Reading a nanobody interface with an ABM domain protein

The target is an ABM domain-containing protein from the Mycobacteriaceae. The site spans several beta strands, a neighboring helix and nearby loops, and it mixes hydrophobic side chains with charged ones.

Target sequence: MRRAAVVQYHTSADSAGHNRNLIEEVLIELAARDPGGLDYQVFQFEDGTGFLHLAVFDGTADPFADCAADREFHRELEQRLATPPIISRAMLIGAYFGRNR

Starting nanobody (VHH) sequence: QVQLVESGGGLVQPGGSLRLSCVASGFFGKYLPYLPTGWFRQAPGKEREGLSRIYGFKRVRTSYSDSVKGRFTISRDNAKNTVYLQMNSLKPEDTAVYYCARASTGDWEDEAFDYWGQGTQVTVSS

Backbone model:
């Protein structure tokens, strides 16, 4: 089974848009660099300020190591946070990715 | 993945000083500044002992066990994802393996620490 990490937090209302934009830049850079070893999904909750990061790893390499956008996301994260992050460790027990054509 | 790696241990004479470092890496390492981090130690034949904790969401707070208060200082450098333990006035009874550990929530009681480094040996001997 693959190991997973879950990070949950809320931003301030004023920071939510910027936080989302920084996350989008991380996902764009990961897609362009395509380092592998990672399934990464980030959710913004319906309340507009809640965020959940779900990372599933294939090995010990750090796919974020050379990701400049990830560095920028973290640069002033504390200033955007309304709540401290909650971190959970998990094992991936299964996945289904069904899409309509 | 998060990896906590301690360093700075070694052999020192009584009265000496050492500075331990705990470097967090991987996905979670950059979230470390917002969660409690602590230093623990375990000597041969003894129970693991909590020494010091730092927690700094919005306001930095620290705590120390009575056994080290006044001699040890915990600190952190968020830019380096690093937590330090400055150990002064070392005594033979400080000889132990020292561990860095992290809680997953804002609870910093000993039982809340659920992620651990591999440890670094400190030996205080005359």
């Amino acid at each position: 089974m693959r190991r997973a990490a879950v990070v949950q937090y809320h931003t301030s209302a004023d920071s939510a848009g910027h936080n989302r934009n920084l996350i989008e830049e991380v996902l764009i850079e990961l897609a362009a660099r395509d380092p592998g070893g990672l399934d990464y999904q980030v959710f913004q909750f319906e309340d507009g300020t809640g965020f959940l990061h779900l990372a599933v790893f294939d090995g010990t390499a750090d796919p974020f190591a050379d990701c400049a956008a990830d560095r920028e996301f973290h640069r002033e994260l504390e200033q955007r946070l309304a709540t401290p992050p909650i971190i959970s460790r998990a094992m991936l027990i299964g996945a289904y990715f069904g899409r309509n054509r | 993945q998060v990896q906590l790696v301690e360093s700075g241990g070694g052999l020192v004479q009584p009265g000496g000083s050492l500075r331990l470092s705990c470097v967090a890496s991987g996905f979670f390492g950059k979230y470390l500044p917002y969660l409690p981090t602590g230093w623990f130690r375990q000597a041969p034949g003894k129970e693991r002992e909590g020494l010091s904790r730092i927690y700094g969401f919005k306001r930095v707070r620290t705590s120390y066990s009575d056994s080290v208060k006044g001699r040890f200082t915990i600190s952190r450098d968020n830019a380096k994802n690093t937590v330090y333990l400055q150990m002064n006035s070392l005594k033979p009874e400080d000889t132990a393996v020292y561990y860095c550990a992290r809680a997953s929530t804002g609870d910093w009681e000993d039982e809340a620490f659920d992620y651990w480094g591999q440890g670094t040996q400190v030996t205080v001997s005359s």

Every structure and change in binding described here is a computed prediction, not a measurement. Residues are numbered sequentially along each chain, not by an antibody scheme. All replacements are in the nanobody's binding loops, CDR1 to CDR3, and each mutant is compared with the parent sequence, the best design so far.

Should F to L at position 28 go into the affinity-maturation round? In CDR1, F28 rests on target strand residues A5, V7, I87 and R89.

Result: Yes; it is predicted to boost binding, and this mutant becomes the parent sequence. Leucine keeps all those partners but V7, and binder Y31 now reaches target F73. A smaller hydrophobic side chain may let the loop settle more comfortably.

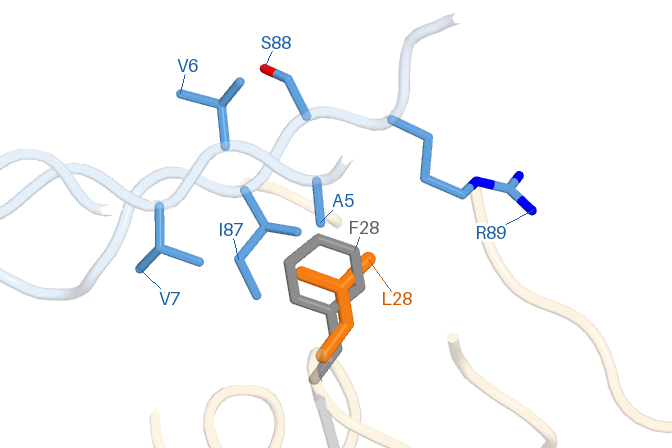
F to L at position 28, with the old side chain gray, the new one orange, and target residues including A5, V7, I87 and R89 blue. In every panel, a dashed line is a polar contact in that particular model; the description keeps to bonds found in a majority of the models.

If I introduce Y to L at position 31, does binding go down? This CDR1 tyrosine lies between the target's strands and helix, touching V7, F73, H74, L77, P85 and I87.

Result: Yes, predicted binding drops sharply. Leucine holds only target V7 and I87. It is hydrophobic, but apparently too short to bridge across to the helix.

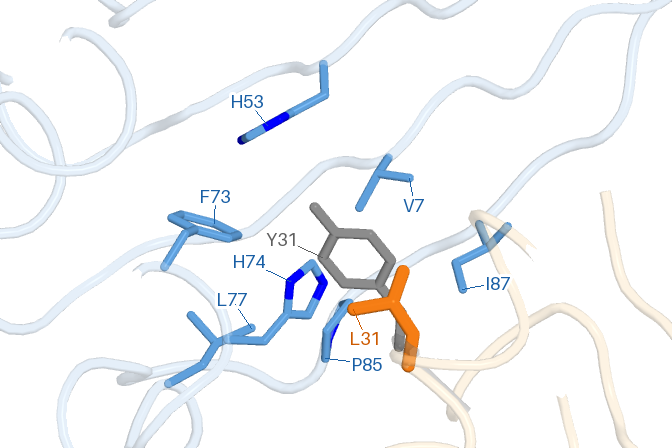
Y to L at position 31, with target V7, F73, H74, L77 and I87.

Is binding impaired by L to D at position 32 plus Y to F at position 115? L32 in CDR1 touches target I87, and Y115 in CDR3 lies against target R89.

Result: Yes, modelled binding is impaired. Phenylalanine still meets R89, but aspartate only grazes I87, and binder S104 loses its backbone hydrogen bond to that residue. A charge beside a hydrophobic patch is a plausible cause, though neither replacement is tested alone.

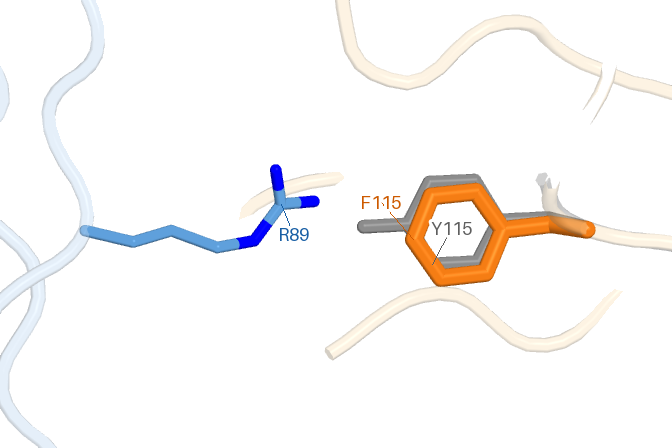
Y to F at position 115 beside target R89, with the old binder overlaid on the new pose.

Does L to Y at position 28 belong in the maturation round? The leucine sits against target A5, I87 and R89.

Result: No; it is predicted to undermine binding. Tyrosine keeps these contacts and adds a hydrogen bond to the backbone of target A4, so its own contacts do not explain the loss. With phenylalanine also trailing leucine, an aromatic ring may be too bulky here.

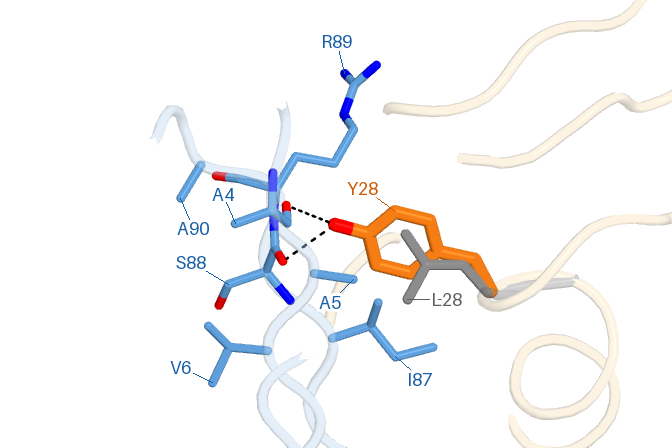
L to Y at position 28, with target A4, A5, I87 and R89.

Does binding go down with Y to M at position 31? The tyrosine links target strand residues V7 and I87 with P85 and the helix.

Result: Yes, computed binding drops. Methionine touches target V7, H74 and L77 but misses F73, P85 and I87. Its flexible chain still reaches the helix, which may be why it costs less than leucine.

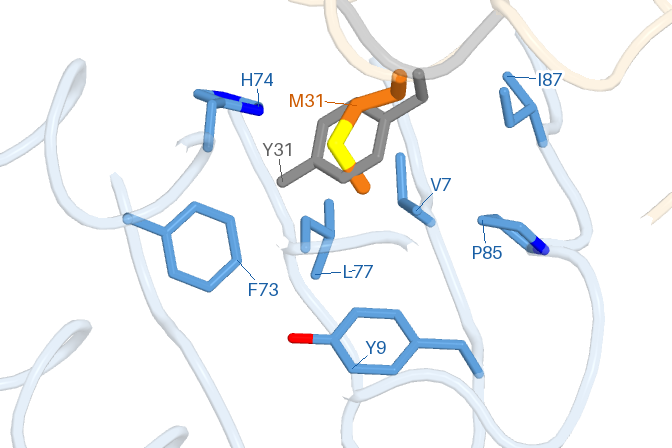
Y to M at position 31, with target V7, F73, H74 and L77.

Is binding impaired by L to F at position 28 with K to S at position 30? L28 touches target A5, I87 and R89, while K30, also in CDR1, forms a salt bridge with target D70 and leans on H74.

Result: Yes, it is predicted to be impaired. Phenylalanine misses R89, and serine keeps H74 but loses the salt bridge. Restoring F28 undoes an earlier gain, so the separate cost of losing the lysine is unknown.

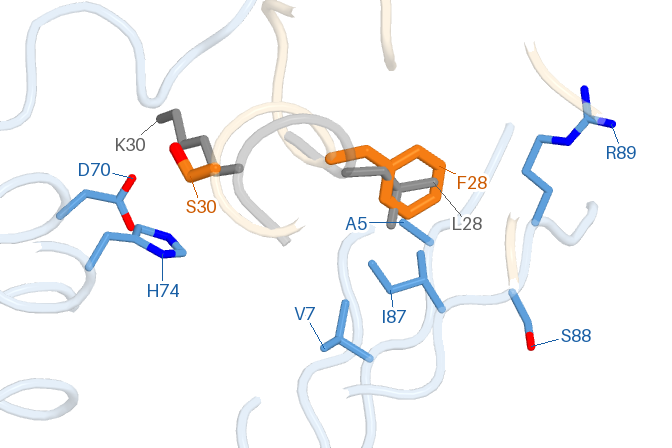
L to F at position 28 and K to S at position 30, with target A5, D70, H74 and I87.

Should L to V at position 32 and Y to H at position 34 go forward? L32 touches target I87, and Y34 in CDR1 covers target L77, E78, L81 and P85.

Result: Optional; predicted binding is about the same, and the parent sequence stays. Valine scarcely reaches I87, and histidine gives up L77. The smaller ring seems to cover enough of this patch.

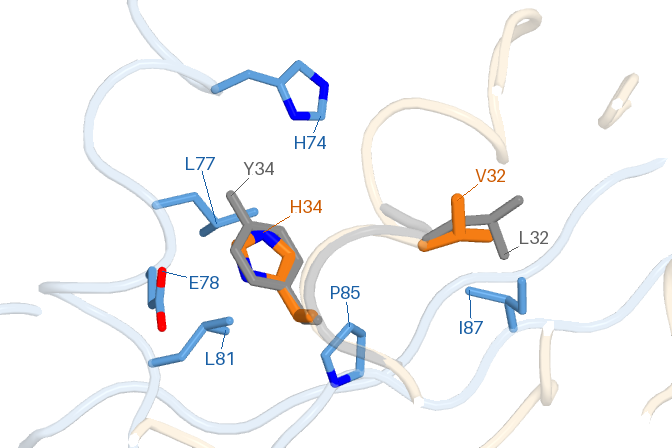
L to V at position 32 and Y to H at position 34, with target L77, E78, L81, P85 and I87.

So if I introduce Y to R at position 34 and L to T at position 35, does binding go down? Y34 lies on target L77, E78, L81 and P85, and its neighbor L35 on target I87.

Result: Yes, it drops in the model. Arginine touches only E78, and threonine has no stable partner. Both are more polar than the residues they replace, so lost hydrophobic contact is the likely cost.

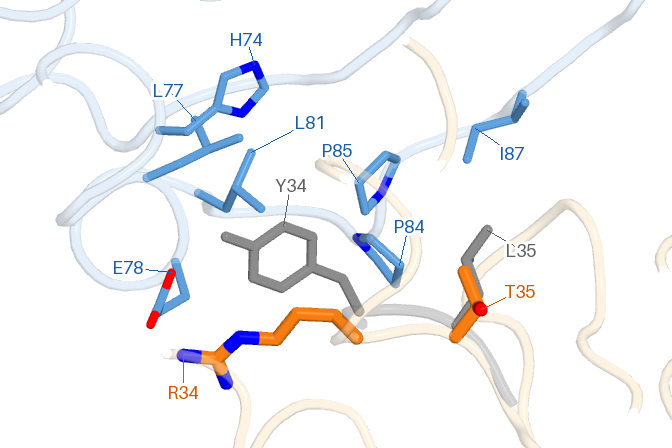
Y to R at position 34 and L to T at position 35, with target E78, L81, P85 and I87.

Is binding impaired by Y to Q at position 31? The ring sits among largely hydrophobic target residues, including V7, F73 and L77.

Result: Yes, predicted binding is severely impaired. The complex cannot be modelled reliably, so the new contacts are unknown. A polar amide probably suits these surroundings poorly.

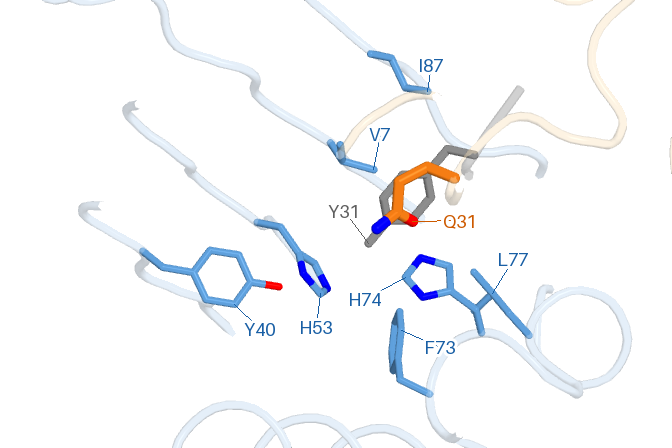
Y to Q at position 31, with target V7, F73, H74 and L77.

Should F to L at position 27 enter the maturation round? F27 in CDR1 nestles among target A5, V7, Y40, A55, F57 and F64.

Result: No; it is expected to weaken binding. Leucine keeps target A55, F57 and F64 and loses the rest. This pocket seems to need the breadth of a ring, although the same replacement helps next door.

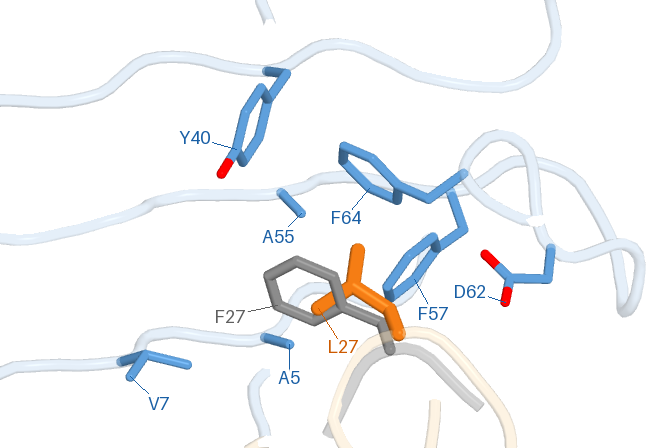
F to L at position 27, with target A5, V7, Y40, A55, F57 and F64.

If I combine Y to L at position 31 with L to I at position 35, does binding go down? Y31 spans the target's strands and helix, and L35 touches target I87.

Result: Yes, predicted binding falls. L31 again holds only target V7 and I87, while I35 stays on I87. The loss is milder than with L31 alone, so isoleucine may compensate partly, though its own contact does not show how.

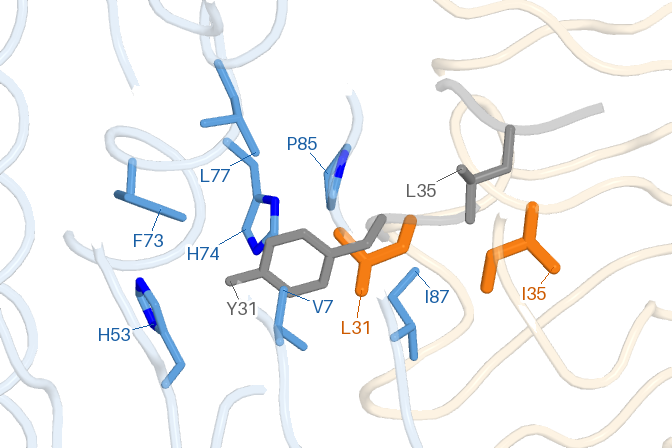
Y to L at position 31 and L to I at position 35, with target V7, L77, P85 and I87.

Is binding impaired by Y to S at position 31? The tyrosine stretches from target V7 and I87 to F73, H74 and L77.

Result: Yes, heavily, according to the prediction. No trustworthy binding geometry emerges. Tiny, polar serine would presumably leave most of the ring's space empty.

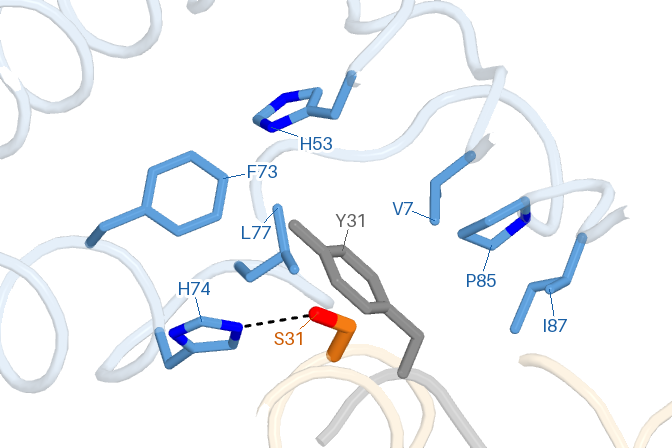
Y to S at position 31, with target V7, F73, H74, L77 and I87.

Should Y to L at position 34 and G to A at position 106 go into the round? Y34 covers target L77, E78, L81 and P85, while G106 in CDR3 just brushes target P84.

Result: Optional; modelled binding seems unaffected, and the parent sequence stays. Leucine lets go of L81, alanine settles on P84, and binder L35 and T105 pick up target P85 and I86, respectively. Small gains and losses may cancel.

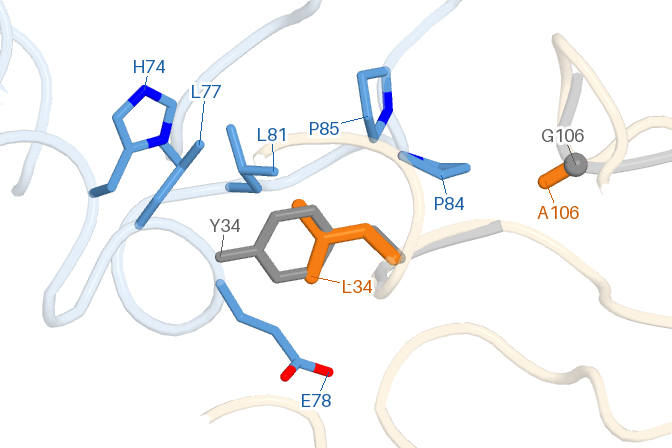
Y to L at position 34 and G to A at position 106, with target L77, E78, L81, P84 and P85.

Does binding go down with F to L at position 27 plus T to F at position 105? F27 fills the pocket around target Y40 and F64, and T105 in CDR3 skims target I86.

Result: Yes, computed binding drops. F105 gains contact with I86, but L27 again loses target A5, V7 and Y40. Since L27 is unfavorable alone, it probably accounts for the decline.

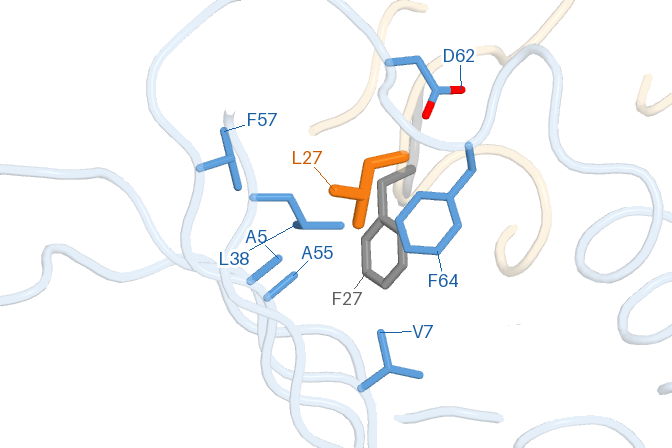
F to L at position 27, with target A5, V7, A55, F57 and F64.

Is binding impaired by Y to L at position 34 with T to M at position 37? Y34 touches target L77, E78, L81 and P85, whereas T37, also in CDR1, has no lasting target contact.

Result: Not at all; predicted binding is enhanced, and both replacements join the parent sequence. Leucine keeps L77, E78 and P85, binder L35 gains target P85, and methionine makes no consistent contact. The earlier mutant with L34 is neutral, so M37 may help indirectly by shaping the loop, but the contacts do not settle the credit.

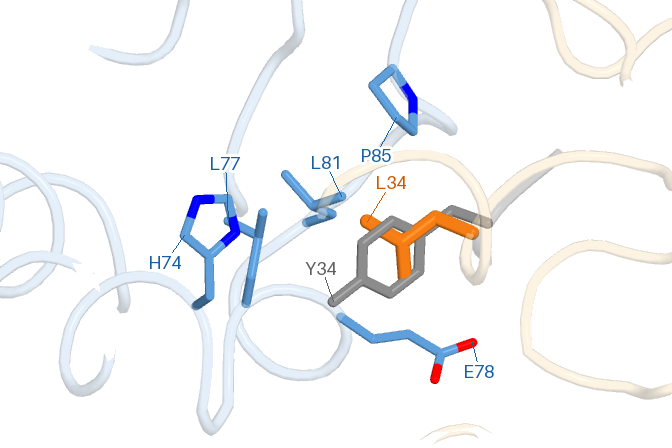
Y to L at position 34, with target L77, E78, L81 and P85.

Should K to R at position 58 go forward? In CDR2, K58 hydrogen-bonds through its backbone to target E78 and also bonds to the backbone of target L81.

Result: Optional; binding is predicted to change little, and lysine stays. Arginine keeps the E78 bond and trades L81 for the backbone of target A82. Either long, positive side chain seems to suit the end of this helix.

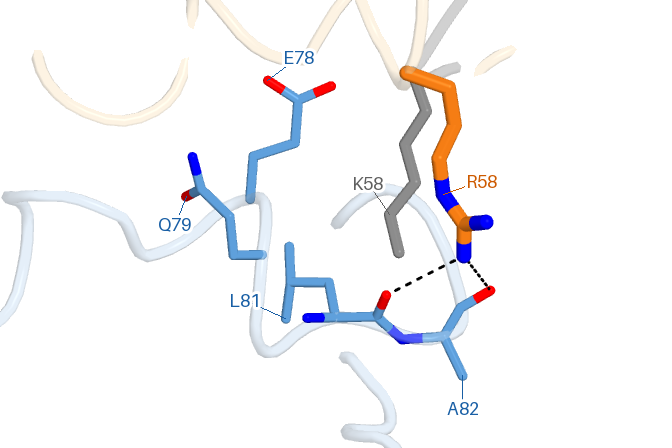
K to R at position 58, with target E78, L81 and A82.

If I introduce Y to M at position 31 and F to Q at position 57, does binding go down? Y31 now touches target V7, F73, H74 and L77, and the binder's F57, in CDR2, lies along the target loop from L81 to P84.

Result: Yes, predicted binding plunges, and the binder's placement is too uncertain to read contacts from. M31 alone costs less in an earlier parent sequence, which suggests that removing the second ring adds to the damage.

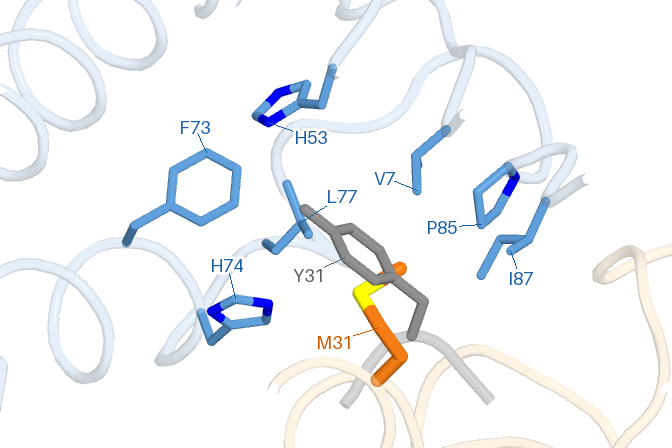
Y to M at position 31, with target V7, F73, H74 and L77.

Is binding impaired by Y to D at position 31? The ring is tucked against target V7, F73, H74 and L77.

Result: Yes, computed binding is greatly impaired, with no dependable structure to inspect. Aspartate is short and charged, and burying it among hydrophobic groups would likely be expensive.

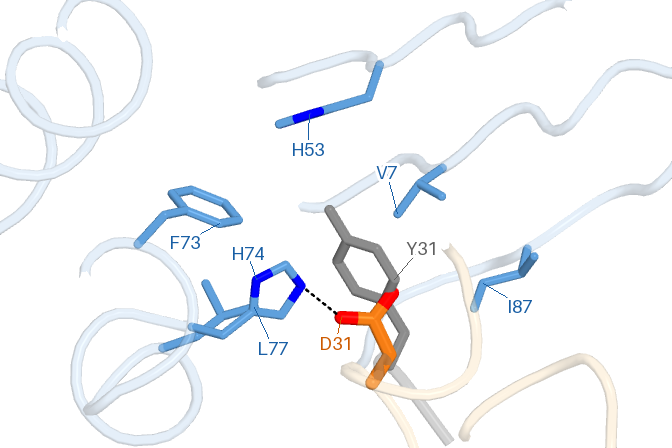
Y to D at position 31, with target V7, F73, H74 and L77.

Should G to N at position 56 go into the affinity-maturation round? This CDR2 glycine has no regular partner on the target.

Result: Yes; it is predicted to boost binding and is carried forward. Asparagine only grazes target E78, but binder K58 gains a hydrogen bond to that residue's backbone, and binder R102 meets target I87 as binder Y115 leaves it. The benefit may be indirect, perhaps from steadying a flexible loop.

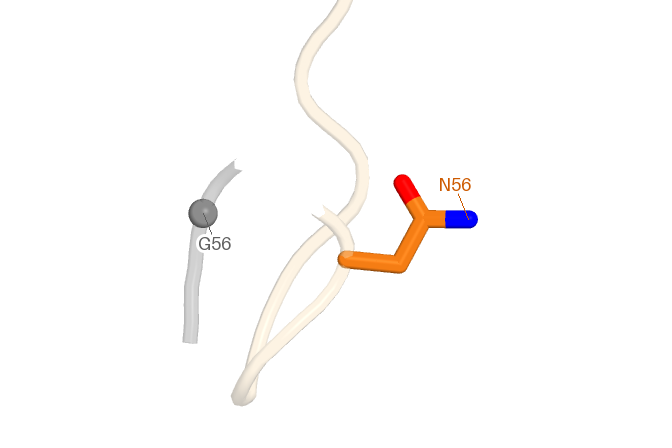
G to N at position 56, with the old binder overlaid on the new pose and no target residue near enough to draw.

The best design overall combines F to L at position 28, Y to L at position 34, T to M at position 37 and G to N at position 56. Its predicted binding is far better than the starting nanobody's, and its interface is modelled with confidence.

Final sequence: QVQLVESGGGLVQPGGSLRLSCVASGFLGKYLPLLPMGWFRQAPGKEREGLSRIYNFKRVRTSYSDSVKGRFTISRDNAKNTVYLQMNSLKPEDTAVYYCARASTGDWEDEAFDYWGQGTQVTVSS

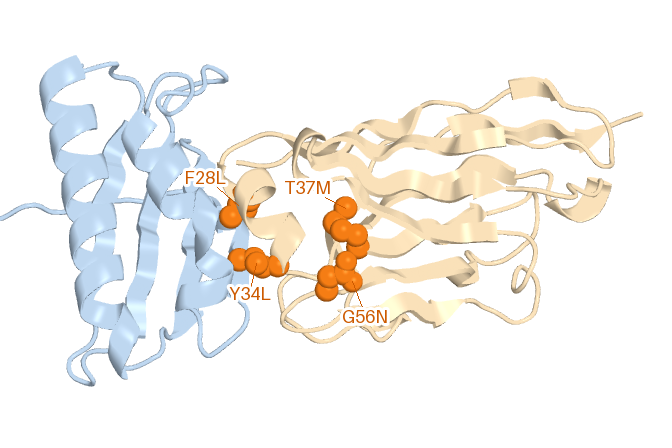
The final complex, with the target pale blue, the binder pale orange and the side chains that differ from the start as orange spheres.

What does this target want from a binder? The predictions favor two aromatic anchors in CDR1: F27 in its hydrophobic pocket and Y31 bridging strands and helix. Around them, they favor leucine over a ring at position 28 and hydrophobic contact at positions 34 and 35, with some latitude at 34. Binder K30 supplies a salt bridge to target D70, though its value is not isolated.

In CDR2, the favored design lays the binder's F57 along the target loop and accepts lysine or arginine at position 58. In CDR3, S104 pairs backbone to backbone with target I87, while T105 and Y115 rest on target I86 and R89. Binder N56, and M37 alongside L34, are favored despite little direct contact. The predictions argue against shrinking either anchor, above all to a small polar or charged residue at position 31, and against combinations that put polar side chains at positions 32, 34, 35 or 57 at the expense of hydrophobic packing.